The target was the large ribosomal subunit protein bL21 from Candidatus Bipolaricaulota: MYAVVEIGGKQYRVEAEAEIVHELLPTVNVGDKVTFDRVLLVRNGAGVEVGRPYLTGVKVVGEVMESGRGPKVIIRRFAPKKGYRRKKGHRQPYMRTRILAIEKG

The starting design was a minibinder of 91 residues: GLEEKIYNFTAEAKGKIYNLTAIVTMEKGDLDPQKMTATLTVDGKDEDDPSVSMRQFFYNQDGETYVILLFFLEGEDQPIKAAIVNLNKPQ

Predicted structure:
Amino acid sequence: MYAVVEIGGKQYRVEAEAEIVHELLPTVNVGDKVTFDRVLLVRNGAGVEVGRPYLTGVKVVGEVMESGRGPKVIIRRFAPKKGYRRKKGHRQPYMRTRILAIEKG
Amino acid sequence: GLEEKIYNFTAEAKGKIYNLTAIVTMEKGDLDPQKMTATLTVDGKDEDDPSVSMRQFFYNQDGETYVILLFFLEGEDQPIKAAIVNLNKPQ
Repeated sequence: MYAVVEIGGKQYRVEAEAEIVHELLPTVNVGDKVTFDRVLLVRNGAGVEVGRPYLTGVKVVGEVMESGRGPKVIIRRFAPKKGYRRKKGHRQPYMRTRILAIEKG
Repeated sequence: GLEEKIYNFTAEAKGKIYNLTAIVTMEKGDLDPQKMTATLTVDGKDEDDPSVSMRQFFYNQDGETYVILLFFLEGEDQPIKAAIVNLNKPQ
């Protein structure tokens, strides 16, 4: 059994006991339980339920294991002005969350 | 530039075999799920045959990019074909 959830505009395939790495959720701390209610689909064996865009009565429960920043990356921006480019170091904030359950109900 | 990856599937439903082609479009060398699209072509379909639709879900897992493809006959809630494709693998 797995679900696809939307977190921060990205999609994640989740199943119980798996871990996902997603963008920071500002109101959530390490050790907190988190509920993902933007569930796009659930597959259980041969059966599939597909949301339009989200399924009602389905949620995914996880526990935040880690929060941090990823490796430093160099970001180049294409400005409309010619001849100038700015380089900036950036580390993306992230959370790692263990999936506890896909709950219907 | 843009790159296309072409994936072919067959599905049997209600006594008919459907030849399904999913065309996934991405920027060359960039497997960002938010920049990908997919379209469906169905080969050999008569005008009277039921329509086939496709839903796609792009996602990252373990440093690789995947798409879940679901194919539906018109009026059916269950897919006639489901596939998971690893977009990092060469054609």

The site on the target consisted mostly of β-strands. It offered hydrophobic side chains at Val4, Leu40, Leu41, Val48 and Val50, aromatic rings at Tyr2 and Tyr12, a polar Gln11, and positive charges at Lys10, Arg13 and Arg43. The small residues Gly9, Ala46, Gly47 and Gly51 completed it. Nothing here was measured: every structure was predicted, and every statement about binding was inferred from those predictions. Each variant was compared with its parent, the best design up to that point.

Q78L, in a binder loop, came out behind the starting design in the prediction. It exchanged a polar amide for a hydrophobic side chain of similar size. Neither design could be placed on the target with confidence, so no contact could account for the difference.

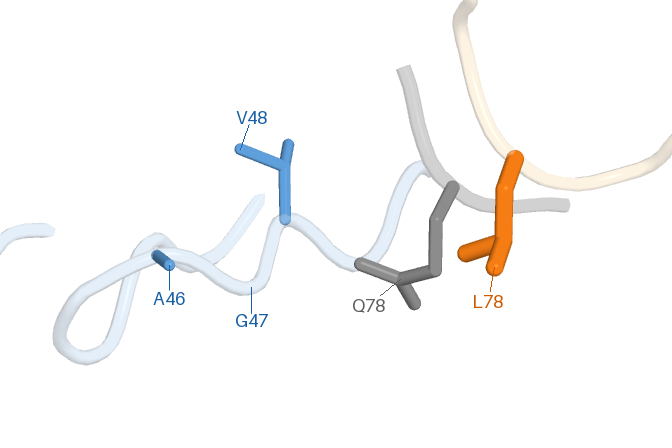
The Q78L replacement near target Ala46, Gly47 and Val48, with the old side chain in gray, the new one in orange and target residues in blue. Dashes in these pictures mark polar contacts in a single prediction; some don't hold up in repeat predictions, and the text doesn't count them.

I84E, in strand 6 of the binder, was predicted to boost binding greatly. With isoleucine there, the binder had no reliable position on the target. With glutamate it took up a defined one, in which Glu84 lay against target Arg13 and formed a salt bridge with it. Glutamate probably suited this spot because its methylene groups can rest along an arginine while its carboxylate pairs with the charge. This variant became the parent.

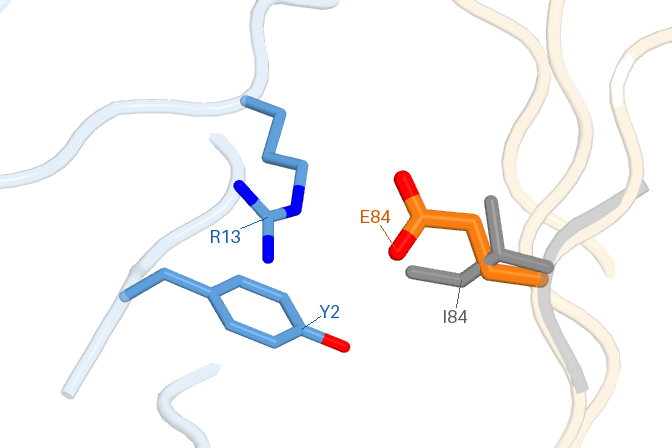
Binder position 84 in I84E, shown with target Tyr2 and Arg13.

A82G, in the same strand, was strongly disfavored by the calculation. Binder Ala82 had only grazed target Arg43, yet with glycine the position had no consistent contact and the binder shifted. Its Gln34 and Gln78 lost their hydrogen bonds to the backbone of target Gly9 and Val48, and its Glu84 left target Arg13 for Arg43. Binder Asp77 formed a salt bridge with target Arg52 and binder Pro79 met target Val50, evidently without making up the loss. Glycine favors strands poorly and may have loosened this one.

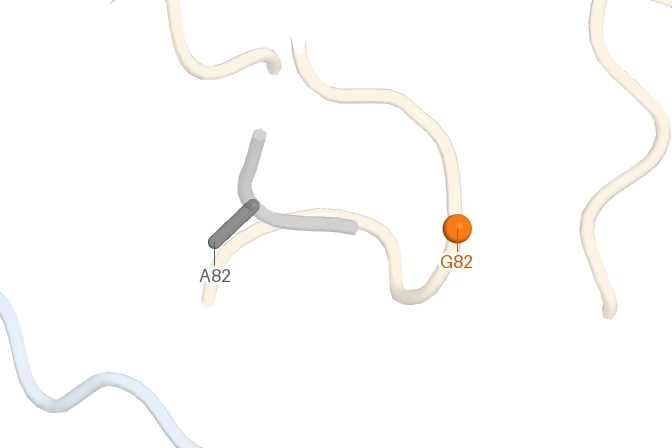
The A82G replacement, with the parent binder superimposed on the variant's pose.

With E84D, the design was expected to be a weaker binder. Aspartate kept the salt bridge to target Arg13 but, being one methylene shorter, no longer packed against that residue. The comparison suggested that the length of binder Glu84 mattered along with its charge.

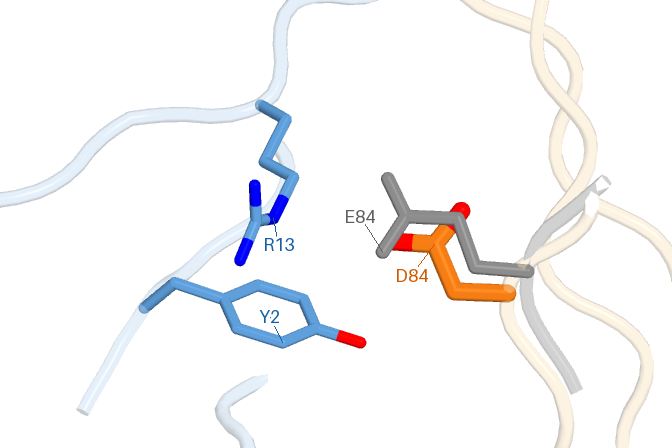
Target Tyr2 and Arg13 beside the E84D replacement.

R55Y, in binder strand 4, was predicted to destabilize the complex severely. The parent's Arg55 had made a hydrogen bond to the backbone of target Gly51, whereas the tyrosine variant could not be docked with any certainty. A rigid ring may have been unable to reproduce the reach of the long, flexible arginine.

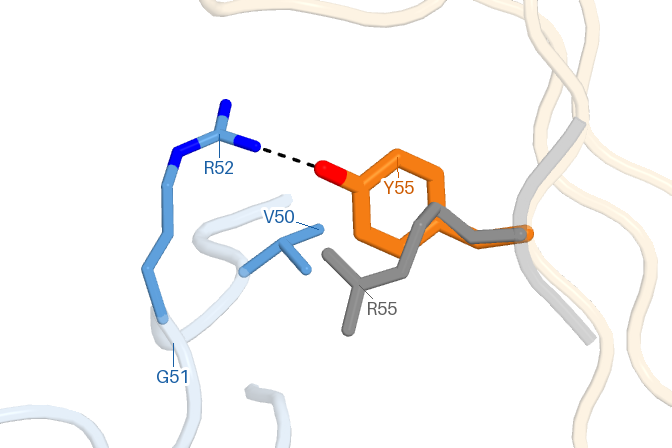
The R55Y replacement, drawn with target Val50, Gly51 and Arg52.

N60E, also in strand 4, came out ahead in the prediction. Asparagine and glutamate both just brushed target Gln11, so the direct contacts did not explain the gain. One plausible reason was that an extra negative charge suited a surface carrying target Lys10 and Arg13. The replacement was kept, making I84E+N60E the parent.

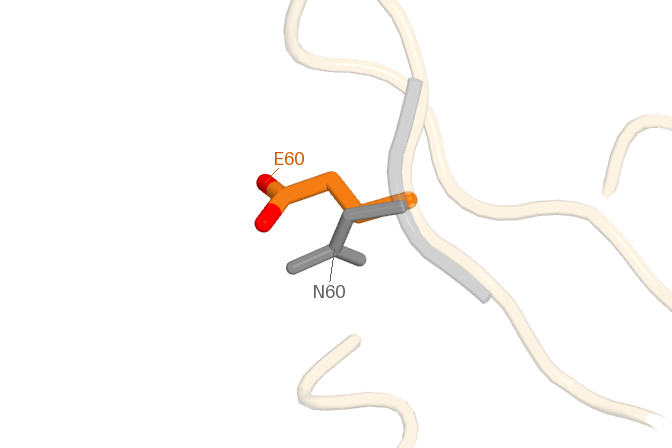
The old and new side chains at binder position 60 in N60E.

Q78V was predicted to diminish binding sharply. From its loop, binder Gln78 had formed a hydrogen bond to the backbone of target Val48, while valine, short and without a polar side chain, made no lasting contact. New packing of binder Leu70 against target Val48, and of binder Glu84 against target Tyr2, apparently did not compensate.

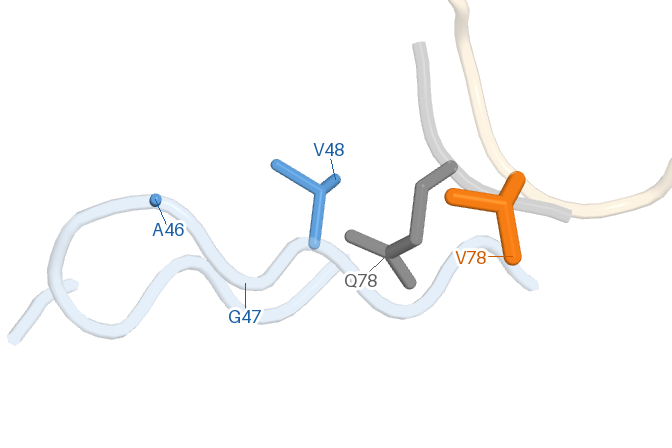
The Q78V replacement alongside target Ala46, Gly47 and Val48.

R55N was disfavored by the calculation. The hydrogen bond from binder Arg55 to the backbone of target Gly51 gave way to a faint contact with target Val50. Asparagine can also donate hydrogen bonds, but it was probably too short to reach the same partner.

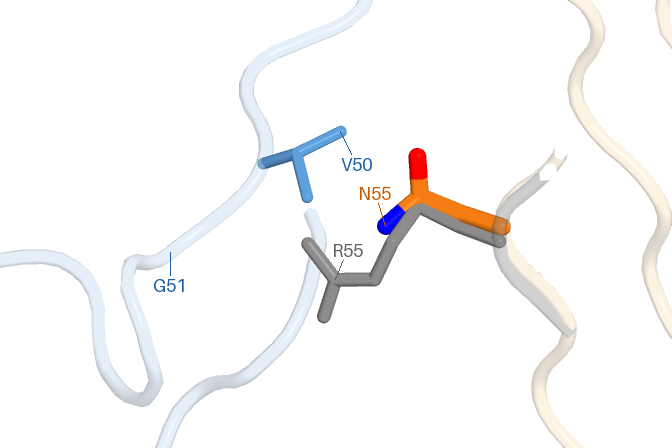
Binder position 55 in R55N, with target Val50 and Gly51.

Q78Y came out far behind in the prediction. The tyrosine only skimmed target Ala46, Gly47 and Val48, and did not reproduce glutamine's hydrogen bond to the Val48 backbone. Elsewhere, binder Gln34 lost its bond to target Gly9, although binder Leu70 gained packing with target Val50 and binder Asp77 paired with target Arg52. Taken with the valine result, this suggested that the position needed a well-placed amide more than bulk or hydrophobic surface.

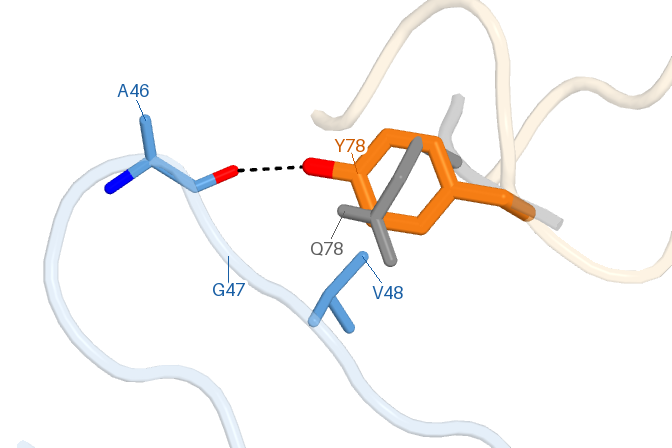
Target Ala46, Gly47 and Val48 near the Q78Y replacement.

The R55V variant was expected to be a much weaker binder. Like asparagine, valine made only marginal contact with target Val50 and gave up the hydrogen bond to target Gly51, though binder Phe57 picked up contact with target Val4. Valine generally suits strands, so the loss more likely reflected the missing length and polar tip of arginine, a combination that none of its three replacements matched.

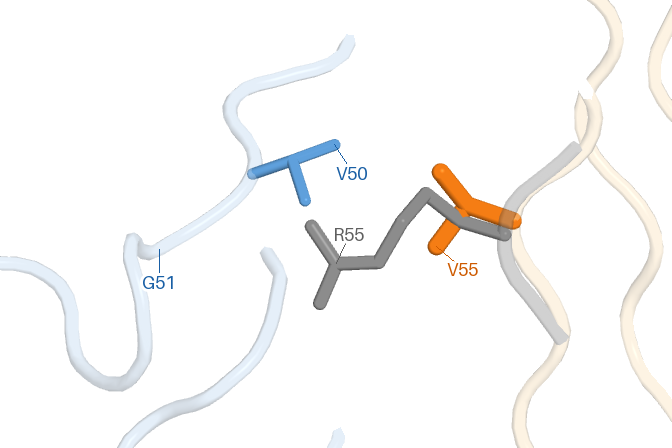
The R55V replacement next to target Val50 and Gly51.

Y59Q, in binder strand 4, was heavily disfavored by the calculation. Binder Tyr59 had rested against target Arg13, and with glutamine in its place the model no longer found a trustworthy binding mode. Aromatic rings pack well against arginine, and this one may have worked with binder Glu84 to hold the design at that target residue.

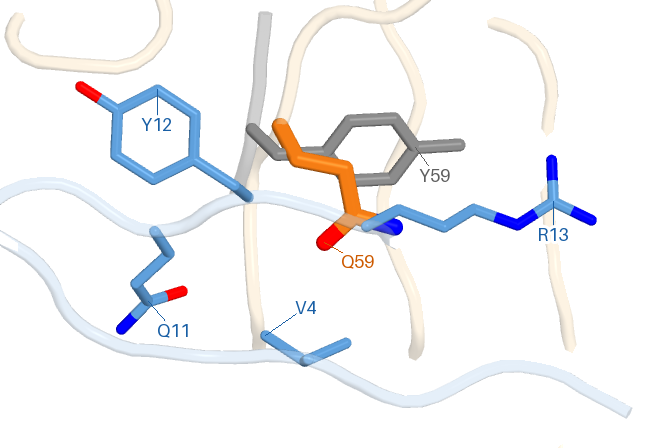
The Y59Q replacement with target Val4, Gln11, Tyr12 and Arg13.

I68L, in binder strand 5, was predicted to destabilize the complex greatly. Isoleucine had packed against target Tyr2, whereas leucine lay against target Leu41. Since the two side chains have the same size and similar hydrophobicity, shape was the likely cause. Isoleucine's branch near the backbone may have both supported the strand and directed the side chain toward the target's ring.

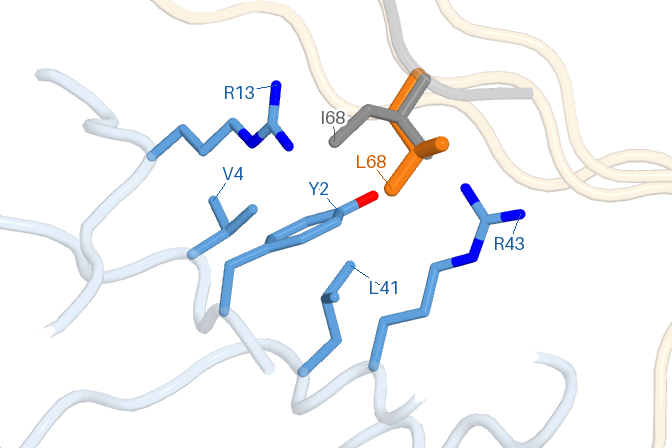
Binder position 68 in I68L, among target Tyr2, Val4, Arg13, Leu41 and Arg43.

F58V, in binder strand 4, fell far behind the parent in the prediction. Both residues made the same backbone hydrogen bond to target Gln11, so the local contact offered no explanation. Farther off, binder Gln34 lost its hydrogen bond to target Gly9 and binder Asp77 gained a salt bridge with target Arg52. The phenyl ring may have supported the binder's own structure, though that remained conjecture.

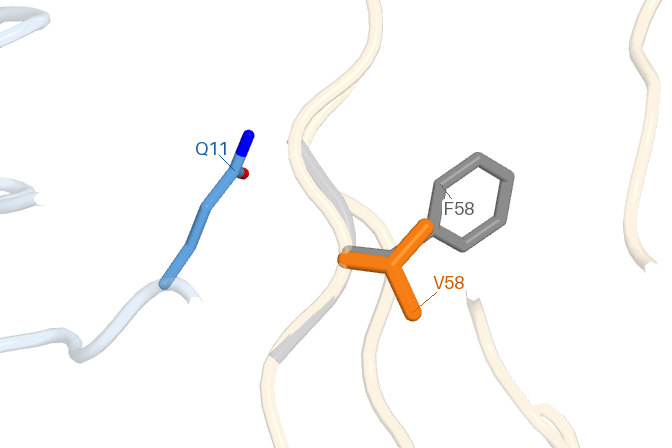
The F58V replacement and target Gln11.

I23T, in binder strand 2, left predicted binding essentially unchanged. Neither isoleucine nor threonine kept up any contact with the target, which was consistent with a position outside the interface. The parent was retained with its isoleucine.

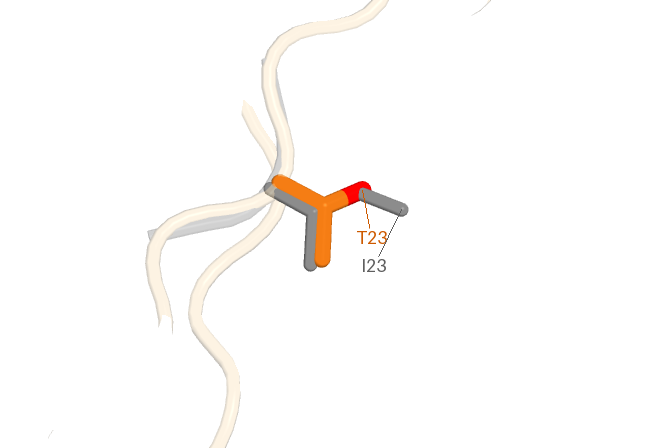
The two side chains at binder position 23 in I23T.

A82E was predicted to stabilize the complex. Where alanine had scarcely reached target Arg43, glutamate formed a salt bridge with it. Hydrophobic packing also grew, as binder Phe57 met target Val4 and binder Ile68 and Leu70 both met target Leu41. Glycine, alanine and glutamate thus ranked in the order of their engagement with target Arg43, suggesting that a side chain able to reach and pair with it helped seat the binder. The parent became I84E+N60E+A82E.

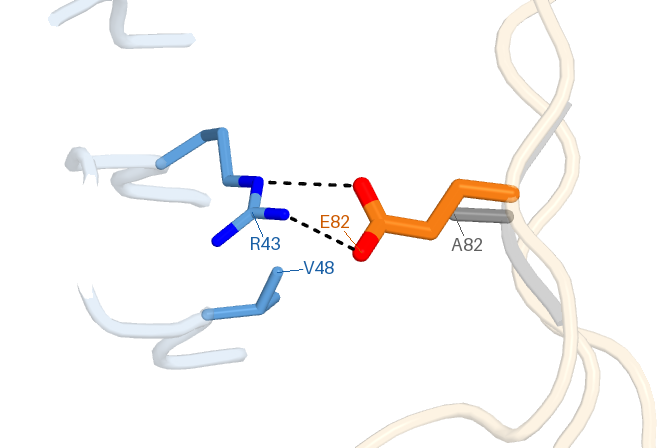
The A82E replacement, shown with target Arg43 and Val48.

P79I, in a binder loop, was predicted to diminish binding by a wide margin. Isoleucine packed against target Val48 as proline had, but the neighboring binder Gln78 lost both its contact with target Gly47 and its hydrogen bond to the Val48 backbone. Binder Leu70 also came away from target Leu41. A backbone hydrogen bond from binder Phe58 to target Gln11 and a salt bridge from binder Asp77 to target Arg52 did not offset this. The rigid proline had probably held the loop in the shape that its glutamine needed.

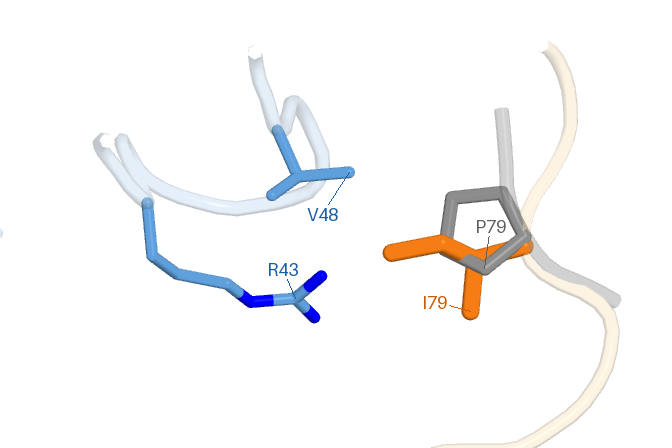
Target Arg43 and Val48 beside the P79I replacement.

F57A, in binder strand 4, was expected to give a far weaker binder. The phenyl ring had spanned target Val4, Leu40 and Leu41, of which alanine reached only Val4. Binder Ile68 and Leu70 also lost their packing with target Leu41, as did binder Glu84 with target Arg13, while binder Gln34 gained some with target Gly9. Removing the ring seemed to leave the hydrophobic patch poorly covered.

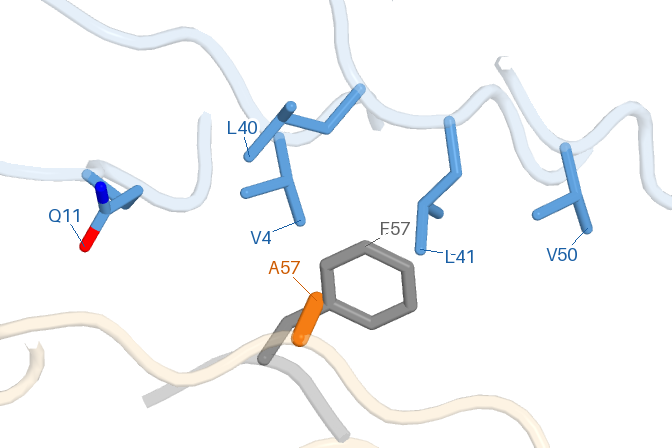
The F57A replacement among target Val4, Gln11, Leu40, Leu41 and Val50.

F57L was strongly disfavored by the calculation. Leucine still touched target Val4, Leu40 and Leu41, but packing was lost between binder Gln34 and target Lys10, binder Ile68 and target Leu41, and binder Glu84 and target Arg13. The only gain was packing of binder Glu82 against target Arg43. Reaching the patch was apparently not enough, and the larger, flat ring may have set the fit of the surrounding interface.

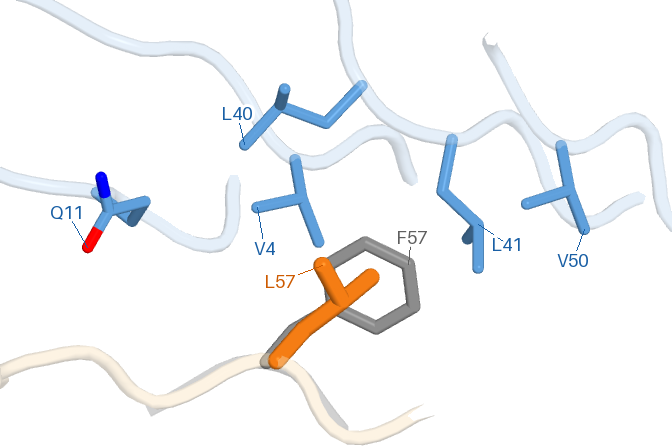
Binder position 57 in F57L, with target Val4, Gln11, Leu40, Leu41 and Val50.

The best design of the series was I84E+N60E+A82E, which had a confidently modelled interface and came out far ahead of the start in the prediction: GLEEKIYNFTAEAKGKIYNLTAIVTMEKGDLDPQKMTATLTVDGKDEDDPSVSMRQFFYEQDGETYVILLFFLEGEDQPIKEAEVNLNKPQ

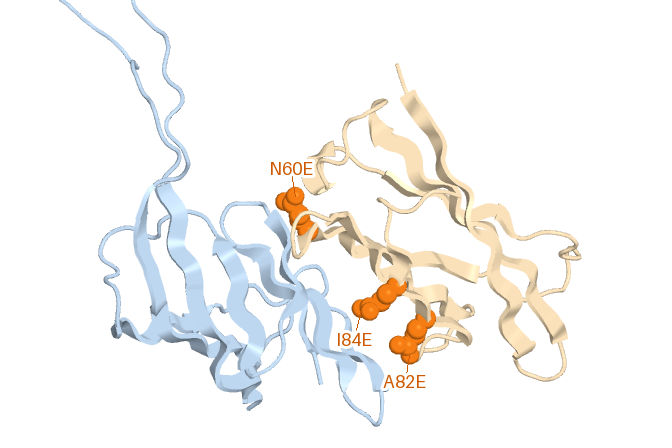
The whole final complex, with the target in pale blue, the binder in pale orange and the side chains that differ from the start as orange spheres.

Overall, the predictions favored a binder that met the target's positive charges with glutamates. In the final model, binder Glu84 paired with target Arg13, binder Glu82 with target Arg43, and binder Glu60 with target Lys10, although that last bridge had not been evident when N60E was introduced. Position 84 gave the largest predicted gain and did better with glutamate than with aspartate. A salt bridge alone was no guarantee, since the one between binder Asp77 and target Arg52 arose only in variants that fell well behind.

At the nonpolar contacts, the calculation favored particular shapes: phenylalanine at binder position 57 over target Val4, Leu40 and Leu41, tyrosine at 59 against target Arg13, and isoleucine at 68 against target Tyr2, Arg13 and Leu41. It also preferred phenylalanine to valine at 58, for reasons the contacts left unclear. Binder Leu70 on target Leu41, and binder Gln34 at target Gly9 and Lys10, belonged to the interface but were never varied.

Along the target's stretch from Gly47 to Gly51, the predictions favored binder Gln78 for its hydrogen bond to the target backbone, with Pro79 beside it. They also favored the long binder Arg55, which bonded to target Gly51 in earlier parents and lay against target Val50 in the final model. They argued against glycine at binder position 82, against trading those long polar side chains for short or aromatic ones, and against assuming that leucine could stand in for isoleucine or phenylalanine at this interface.